# Side-chain changes in a minibinder against a cyclic nucleotide-binding domain

The target was a cyclic nucleotide-binding domain-containing protein from Alphaproteobacteria. The site lay along its C-terminal helices and the neighbouring loops and strands, and the binder was a helical protein of 94 residues. All structures and binding effects described here were computed, and none was measured experimentally.

Target sequence: MTLDDEIENLKRIPLFSAFEPAALQLLAFSLETRLLRANEVLFRCGEESDGGFVLILGSVGLLTNGEKNVSHVVRPWALIGEMALVAPSRRPVTARAVEPSTVLKITRSFFHQLLEQHPGTAAQVHEFFRKRLMNFARHAASGLAGA

Starting binder sequence: MKKKILEKLEKKHEKFLKKLKKEKDPKKRAKLFGKKVFEINKLLKKNKKDFEIAYKLKAQAFKLFDELLDFLRENPSEESNKLYKEFIKRFFFF

Predicted complex (target, then binder):
Amino acid sequence: MTLDDEIENLKRIPLFSAFEPAALQLLAFSLETRLLRANEVLFRCGEESDGGFVLILGSVGLLTNGEKNVSHVVRPWALIGEMALVAPSRRPVTARAVEPSTVLKITRSFFHQLLEQHPGTAAQVHEFFRKRLMNFARHAASGLAGA
Amino acid sequence: MKKKILEKLEKKHEKFLKKLKKEKDPKKRAKLFGKKVFEINKLLKKNKKDFEIAYKLKAQAFKLFDELLDFLRENPSEESNKLYKEFIKRFFFF
């Protein structure tokens, strides 16, 4: 896969779709590849996070608290662990490869540096997460109304 | 300077975190979280051009969300489990 192909596919992910070209190129160049065997655990529920992952090949199953079977299958190109990019957090689910898979790791420290150096991209990312937080807040402030 | 603003934000965050941790009812705790995030959103709009302040505010909001999720996971009940699944669904499962 060429760098240009990787950049075009990264744009399909909503968070990265508003990145300026320079920021997206640096992101694509800097990502570390991790290969996962079938059934290999990417991370476990309750583990402390240090970043997120982009799934580029295969598939990853998400298991919610206490479940043994996959409840949701993530397909390429997708970002796993968006919150972990901007704040320390515990993993809310277990992520396990359903089949041989390839992910690209984005550390929180790298993501912070990337945004610090690209103010236009940072503004877009802040707006993206602001909208997400407001959605959570409306649901949470209503209590169980959205249950 | 911004140093004073950042210190004030940190003090308010610590004070609110203590208040949040004292609330043991899952619905009331989620409501406190949501109301605080509305306040943080107002500050984000006012400070959207200041990278350090905006990043700090965003990180504080996500930290509160993380604390809420931890509480729900560590204090299982029908209500806690329902809330946990709904919050995960809205963040991970669409």

Each trial modified the best design so far, called the baseline, and was compared with it. All changes were to the binder.

## Trial 1: Phe51Lys, Tyr84Phe and Phe92His

With Phe51Lys, Tyr84Phe and Phe92His, predicted binding worsened. In helix 3, Phe51 had covered a target patch including His112, Leu115 and His126, whereas lysine found no stable partner. In helix 4, Phe84 lacked the tyrosine's hydrogen bond to the backbone of target Pro92, and His92 withdrew from target Gly81 and Pro92. Lost nonpolar and polar contacts may both have mattered. The starting design remained the baseline.

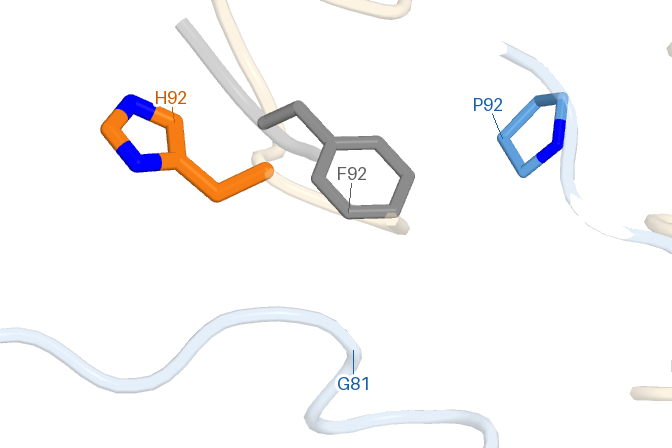
Phe92His near target Gly81 and Pro92, with the old side chain in gray, the new in orange and target residues in blue. Only one of the repeated predictions is pictured each time, with dashes for its possible hydrogen bonds; some don't hold up in repeat predictions, and the text doesn't count them.

## Trial 2: Val37Glu and Leu83Arg

The Val37Glu/Leu83Arg variant's predicted affinity decreased sharply. Val37, in helix 2, had rested against target Leu133 and Ala137; glutamate shifted to Met134 and Ala137. In helix 4, Arg83 met target Gly143 instead of Leu144. Both changes placed charges against nonpolar surface, where shedding water was probably costly, and neither was kept.

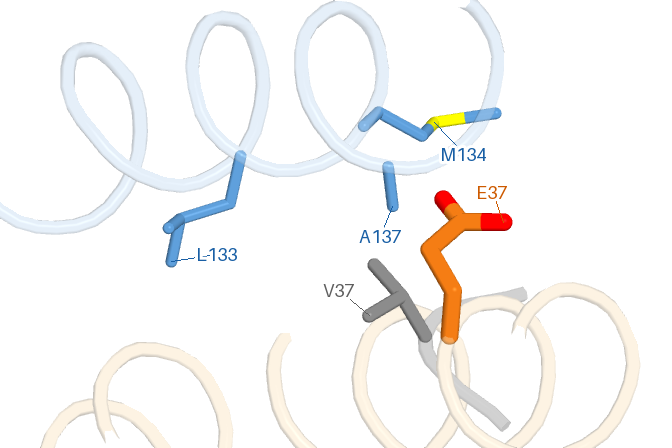
Val37Glu with target Leu133, Met134 and Ala137.

## Trial 3: Lys27Asn, Asp66Pro and Ile88Val

Where Lys27Asn, Asp66Pro and Ile88Val were made, modelled affinity slipped. Asn27 lost contact with target Leu144, while Val88 still touched target Pro92. Pro66 could not reproduce the aspartate's hydrogen bond to the backbone of target Arg90 and may also have distorted helix 3. The baseline stood.

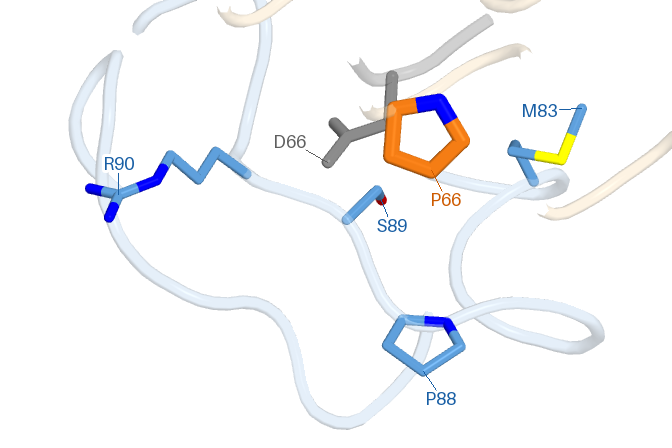
Asp66Pro with target Met83, Pro88, Ser89 and Arg90.

## Trial 4: Lys45Asn and Asp66Glu

In predicted binding, the Lys45Asn/Asp66Glu variant was impaired, and it was discarded. Lys45, in helix 2, had lain against target Arg130 despite their like charges; asparagine removed the repulsion but also most of the contact. Glu66 kept the backbone hydrogen bond to target Arg90 but left Ser89. Reduced packing may have outweighed any electrostatic relief.

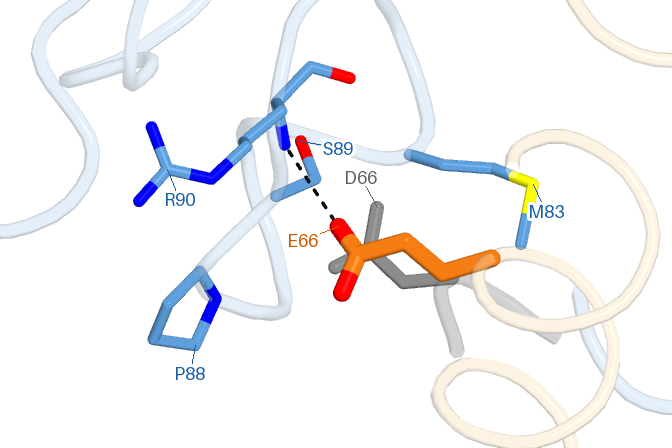
Asp66Glu with target Met83, Pro88, Ser89 and Arg90.

## Trial 5: Lys58Phe and Phe93Gly

The binder was modified through Lys58Phe and Phe93Gly, and its predicted affinity rose greatly. Lys58, in helix 3, had touched target His126 and Phe129. Phenylalanine retained both and added Val86 and Leu133, replacing a charge with a ring suited to this largely hydrophobic surface. Gly93, in the tail, gave up contacts with target Leu62 and His72. Phe58 was thus the likelier source of the gain, although it was not tested alone. Both changes entered the baseline.

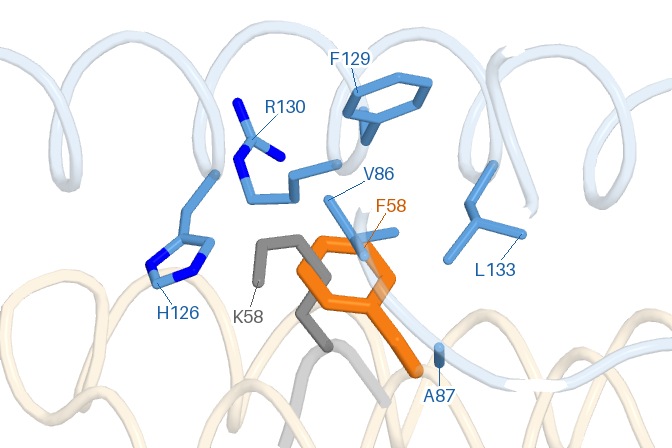
Lys58Phe with target Val86, Ala87, His126, Phe129, Arg130 and Leu133.

## Trial 6: Phe87Leu and Phe91Lys

Carrying Phe87Leu and Phe91Lys, the binder was predicted to bind about as before. In helix 4, Leu87 preserved the contacts with target Phe136 and Ala140. Lys91 lost target Phe136 but stayed against Met83 and Pro92 and hydrogen-bonded to the backbone of target Arg90, perhaps in compensation. Neither change was adopted.

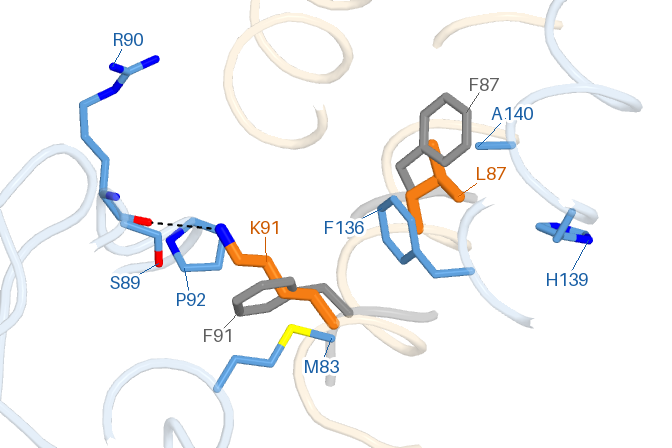
Phe91Lys and Phe87Leu with target Met83, Arg90, Pro92, Phe136 and Ala140.

## Trial 7: Lys27Met, Ile88Val and Phe94Met

With Lys27Met, Ile88Val and Phe94Met, computed binding held. Met27 only grazed target Leu144, and the shorter Val88 loosened from target Thr64, Pro92 and Val93. At the C-terminus, flexible Met94 kept target His72 and added Leu62. These small shifts may have cancelled, and the baseline was retained.

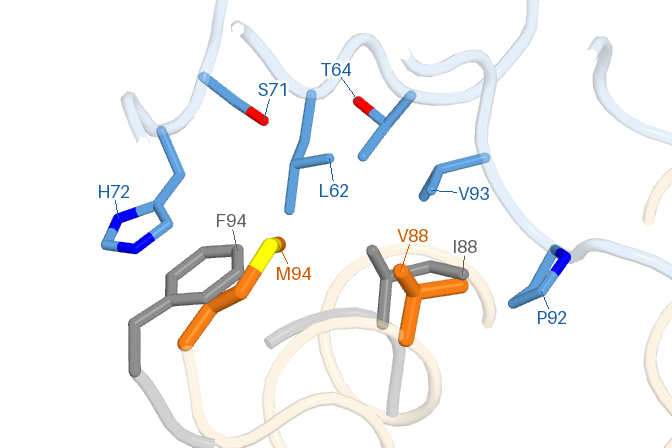
Phe94Met and Ile88Val with target Leu62, Thr64, His72, Pro92 and Val93.

## Trial 8: Ala54Val, Phe65Ile and Phe87Leu

The predicted affinity of the Ala54Val/Phe65Ile/Phe87Leu variant increased. In helix 3, Val54 still met target His126 and Ile65 still met Phe136. Leu87 added target His139 to Phe136 and Ala140. Branched aliphatic side chains may have fitted this helical surface more closely, but the similar contacts did not single out a cause. All three were carried forward.

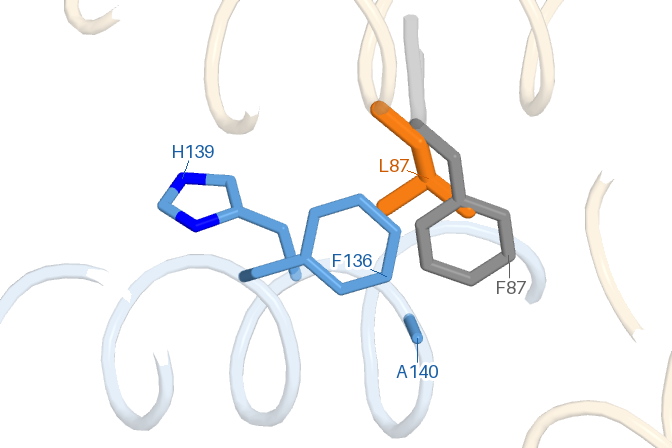
Phe87Leu with target Phe136, His139 and Ala140.

## Trial 9: Lys27Glu, Leu87Phe and Phe92Leu

Where Lys27Glu, Leu87Phe and Phe92Leu were made, modelled affinity was essentially preserved. Glu27 merely brushed target Leu144, and Phe87 lost target His139. Leu92 exchanged target Leu62, Pro92 and Val93 for Met83 and Phe136, so a new hydrophobic contact area may have offset the losses. The baseline did not change.

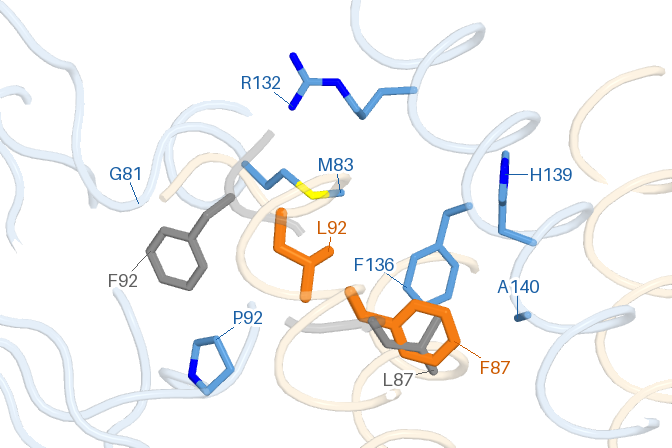
Phe92Leu and Leu87Phe with target Met83, Pro92, Phe136, His139 and Ala140.

## Trial 10: Ala30Val and Glu86Val

In predicted binding, the Ala30Val/Glu86Val variant was about unchanged. Ala30, in helix 2, had scarcely reached the target, whereas valine settled against its Ala140 and Leu144. Val86 touched target His139, as glutamate had. The added nonpolar contact brought no evident benefit, and the changes were dropped.

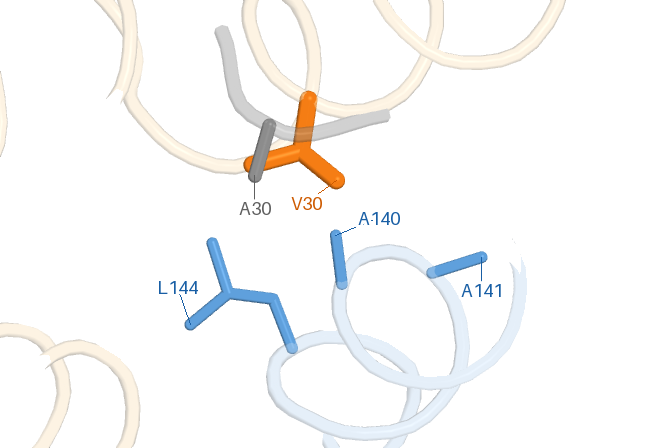
Ala30Val with target Ala140, Ala141 and Leu144.

## Trial 11: Phe58Ala, Phe62Trp and Arg90His

After Phe58Ala, Phe62Trp and Arg90His, predicted affinity fell steeply. Ala58 vacated the surface formed by target His126, Phe129, Arg130 and Leu133. The larger Trp62 reached target Phe129 and Leu133 and hydrogen-bonded to the Met83 backbone. Binder His90 lost target Phe136 and the hydrogen bond to His139, but bonded to Arg132 and Asn135. These gains apparently could not offset the missing ring at 58 and weaker packing by binder Phe33 and Phe38. The variant was rejected.

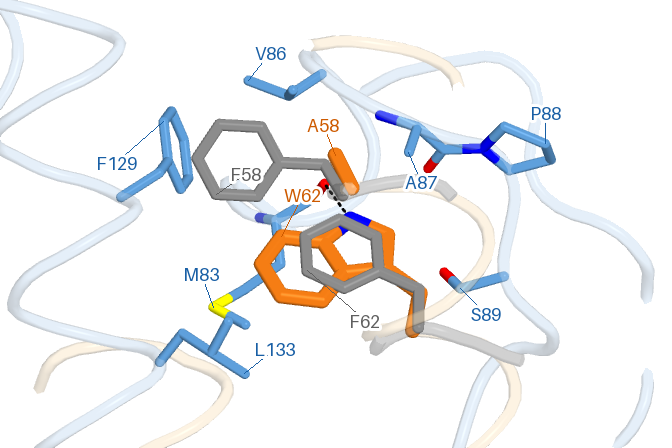
Phe62Trp and Phe58Ala with target Met83, Val86, Ala87, Phe129 and Leu133.

## Trial 12: Phe38Lys, Ile65Phe and Leu87Phe

Bearing Phe38Lys, Ile65Phe and Leu87Phe, the binder was expected to bind less readily. Phe38, in helix 2, had spanned target Met134, Ala137 and Arg138; lysine kept only Met134. Phe65 added target Leu133, and Phe87 again lost His139. Since Leu87Phe had been tolerated in trial 9, suspicion fell more on the other two changes. None was kept.

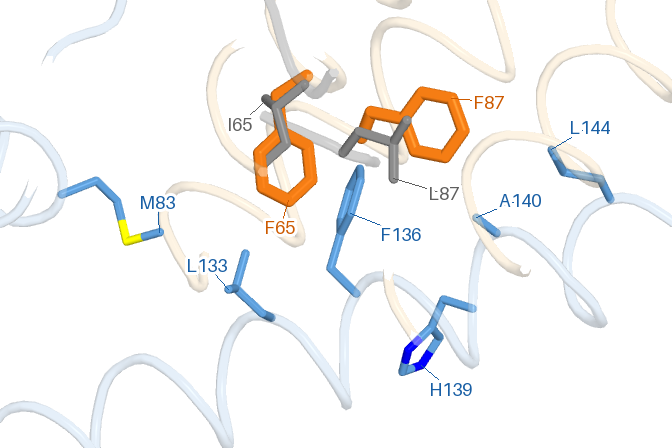
Leu87Phe and Ile65Phe with target Leu133, Phe136, His139 and Ala140.

## Trial 13: Phe33Lys, Tyr55Trp and Leu87Tyr

With Phe33Lys, Tyr55Trp and Leu87Tyr, predicted binding worsened. In helix 2, Lys33 abandoned the hydrophobic patch of target Phe136, Ala137 and Ala140. In helix 3, Trp55 kept target His112 and gained Glu116, but lost the tyrosine's packing and hydrogen bond with His126. Tyr87 retained the leucine's partners, making the first two changes likelier causes. The baseline stood.

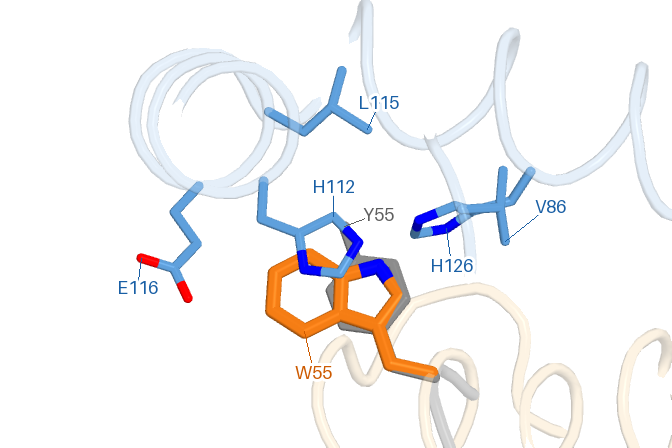
Tyr55Trp with target His112, Glu116 and His126.

## Trial 14: Phe58Asp and Lys82Glu

The Phe58Asp/Lys82Glu variant's computed affinity decreased. Asp58 traded the ring's broad packing for a hydrogen bond to target His126, probably a poor exchange in such nonpolar surroundings. In helix 4, Glu82 lost the lysine's contact with target Ala147. Both changes were discarded.

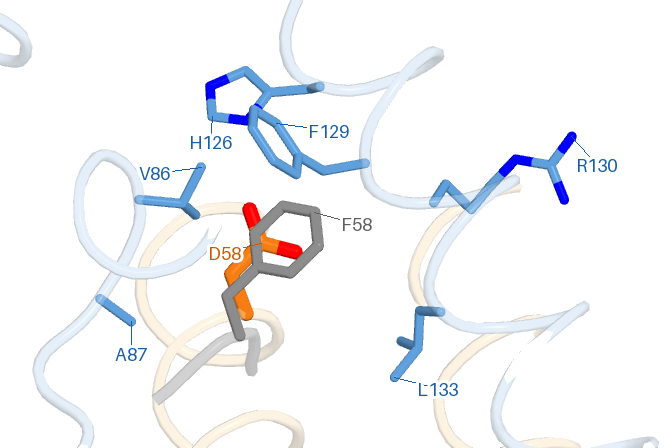
Phe58Asp with target Val86, His126, Phe129, Arg130 and Leu133.

## Trial 15: Glu14Gln, Phe58Ile and Phe94Ile

Where Glu14Gln, Phe58Ile and Phe94Ile were made, predicted affinity slipped. Position 14, in helix 1, had no lasting target contact in either form, and Ile94 kept target His72 but lost Leu62. Ile58 only skimmed target Val86 and Phe129, and binder Phe38 lost its packing. Hydrophobicity alone therefore seemed insufficient at 58, where the ring's size and shape probably mattered. The baseline was retained.

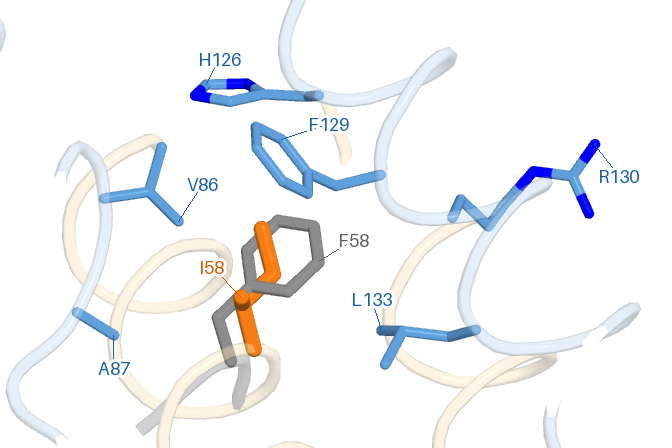
Phe58Ile with target Val86, His126, Phe129, Arg130 and Leu133.

## Final design

The best design came from trial 8 and carried Ala54Val, Lys58Phe, Phe65Ile, Phe87Leu and Phe93Gly. It was predicted to bind far better than the starting design, with a confidently modelled interface.

Final binder sequence: MKKKILEKLEKKHEKFLKKLKKEKDPKKRAKLFGKKVFEINKLLKKNKKDFEIVYKLFAQAFKLIDELLDFLRENPSEESNKLYKELIKRFFGF

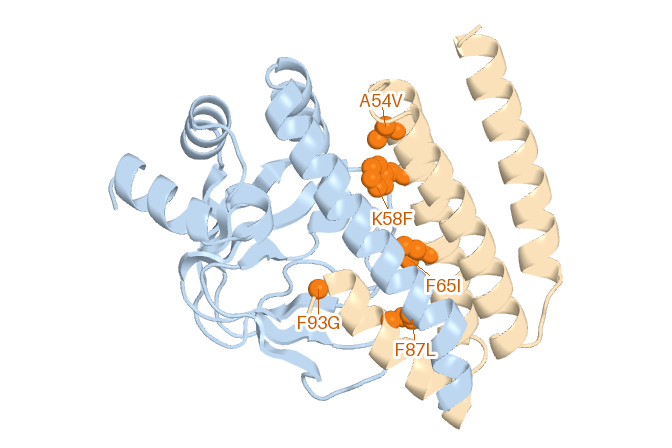
The final complex, with the target in pale blue, the binder in pale orange and side chains differing from the start as orange spheres.

## What the predictions favored

The predictions favored a hydrophobic interface centered on binder Phe58, set against target Val86, His126, Phe129 and Leu133. Variants with lysine, alanine, aspartate or isoleucine there all fared worse. Because changes came in groups, this and the other positional preferences remained inferences.

Binder Phe33, Val37, Phe38 and Leu83 supplied nonpolar cover for the target helix from Leu133 to Leu144, and Phe51 covered the area around His126. The preferred design also had branched aliphatic residues at binder positions 54, 65 and 87. Its polar contacts included binder Tyr55 with target His126, and binder Asp66 and Tyr84 with the backbones of target Arg90 and Pro92, respectively. Binder positions 27, 30, 86, 87 and 91 appeared more tolerant, and 93 needed no side chain.

The predictions argued against charges at binder positions 33, 37, 38, 51, 58 and 83, against proline in helix 3, and against trading broad nonpolar packing for an isolated hydrogen bond.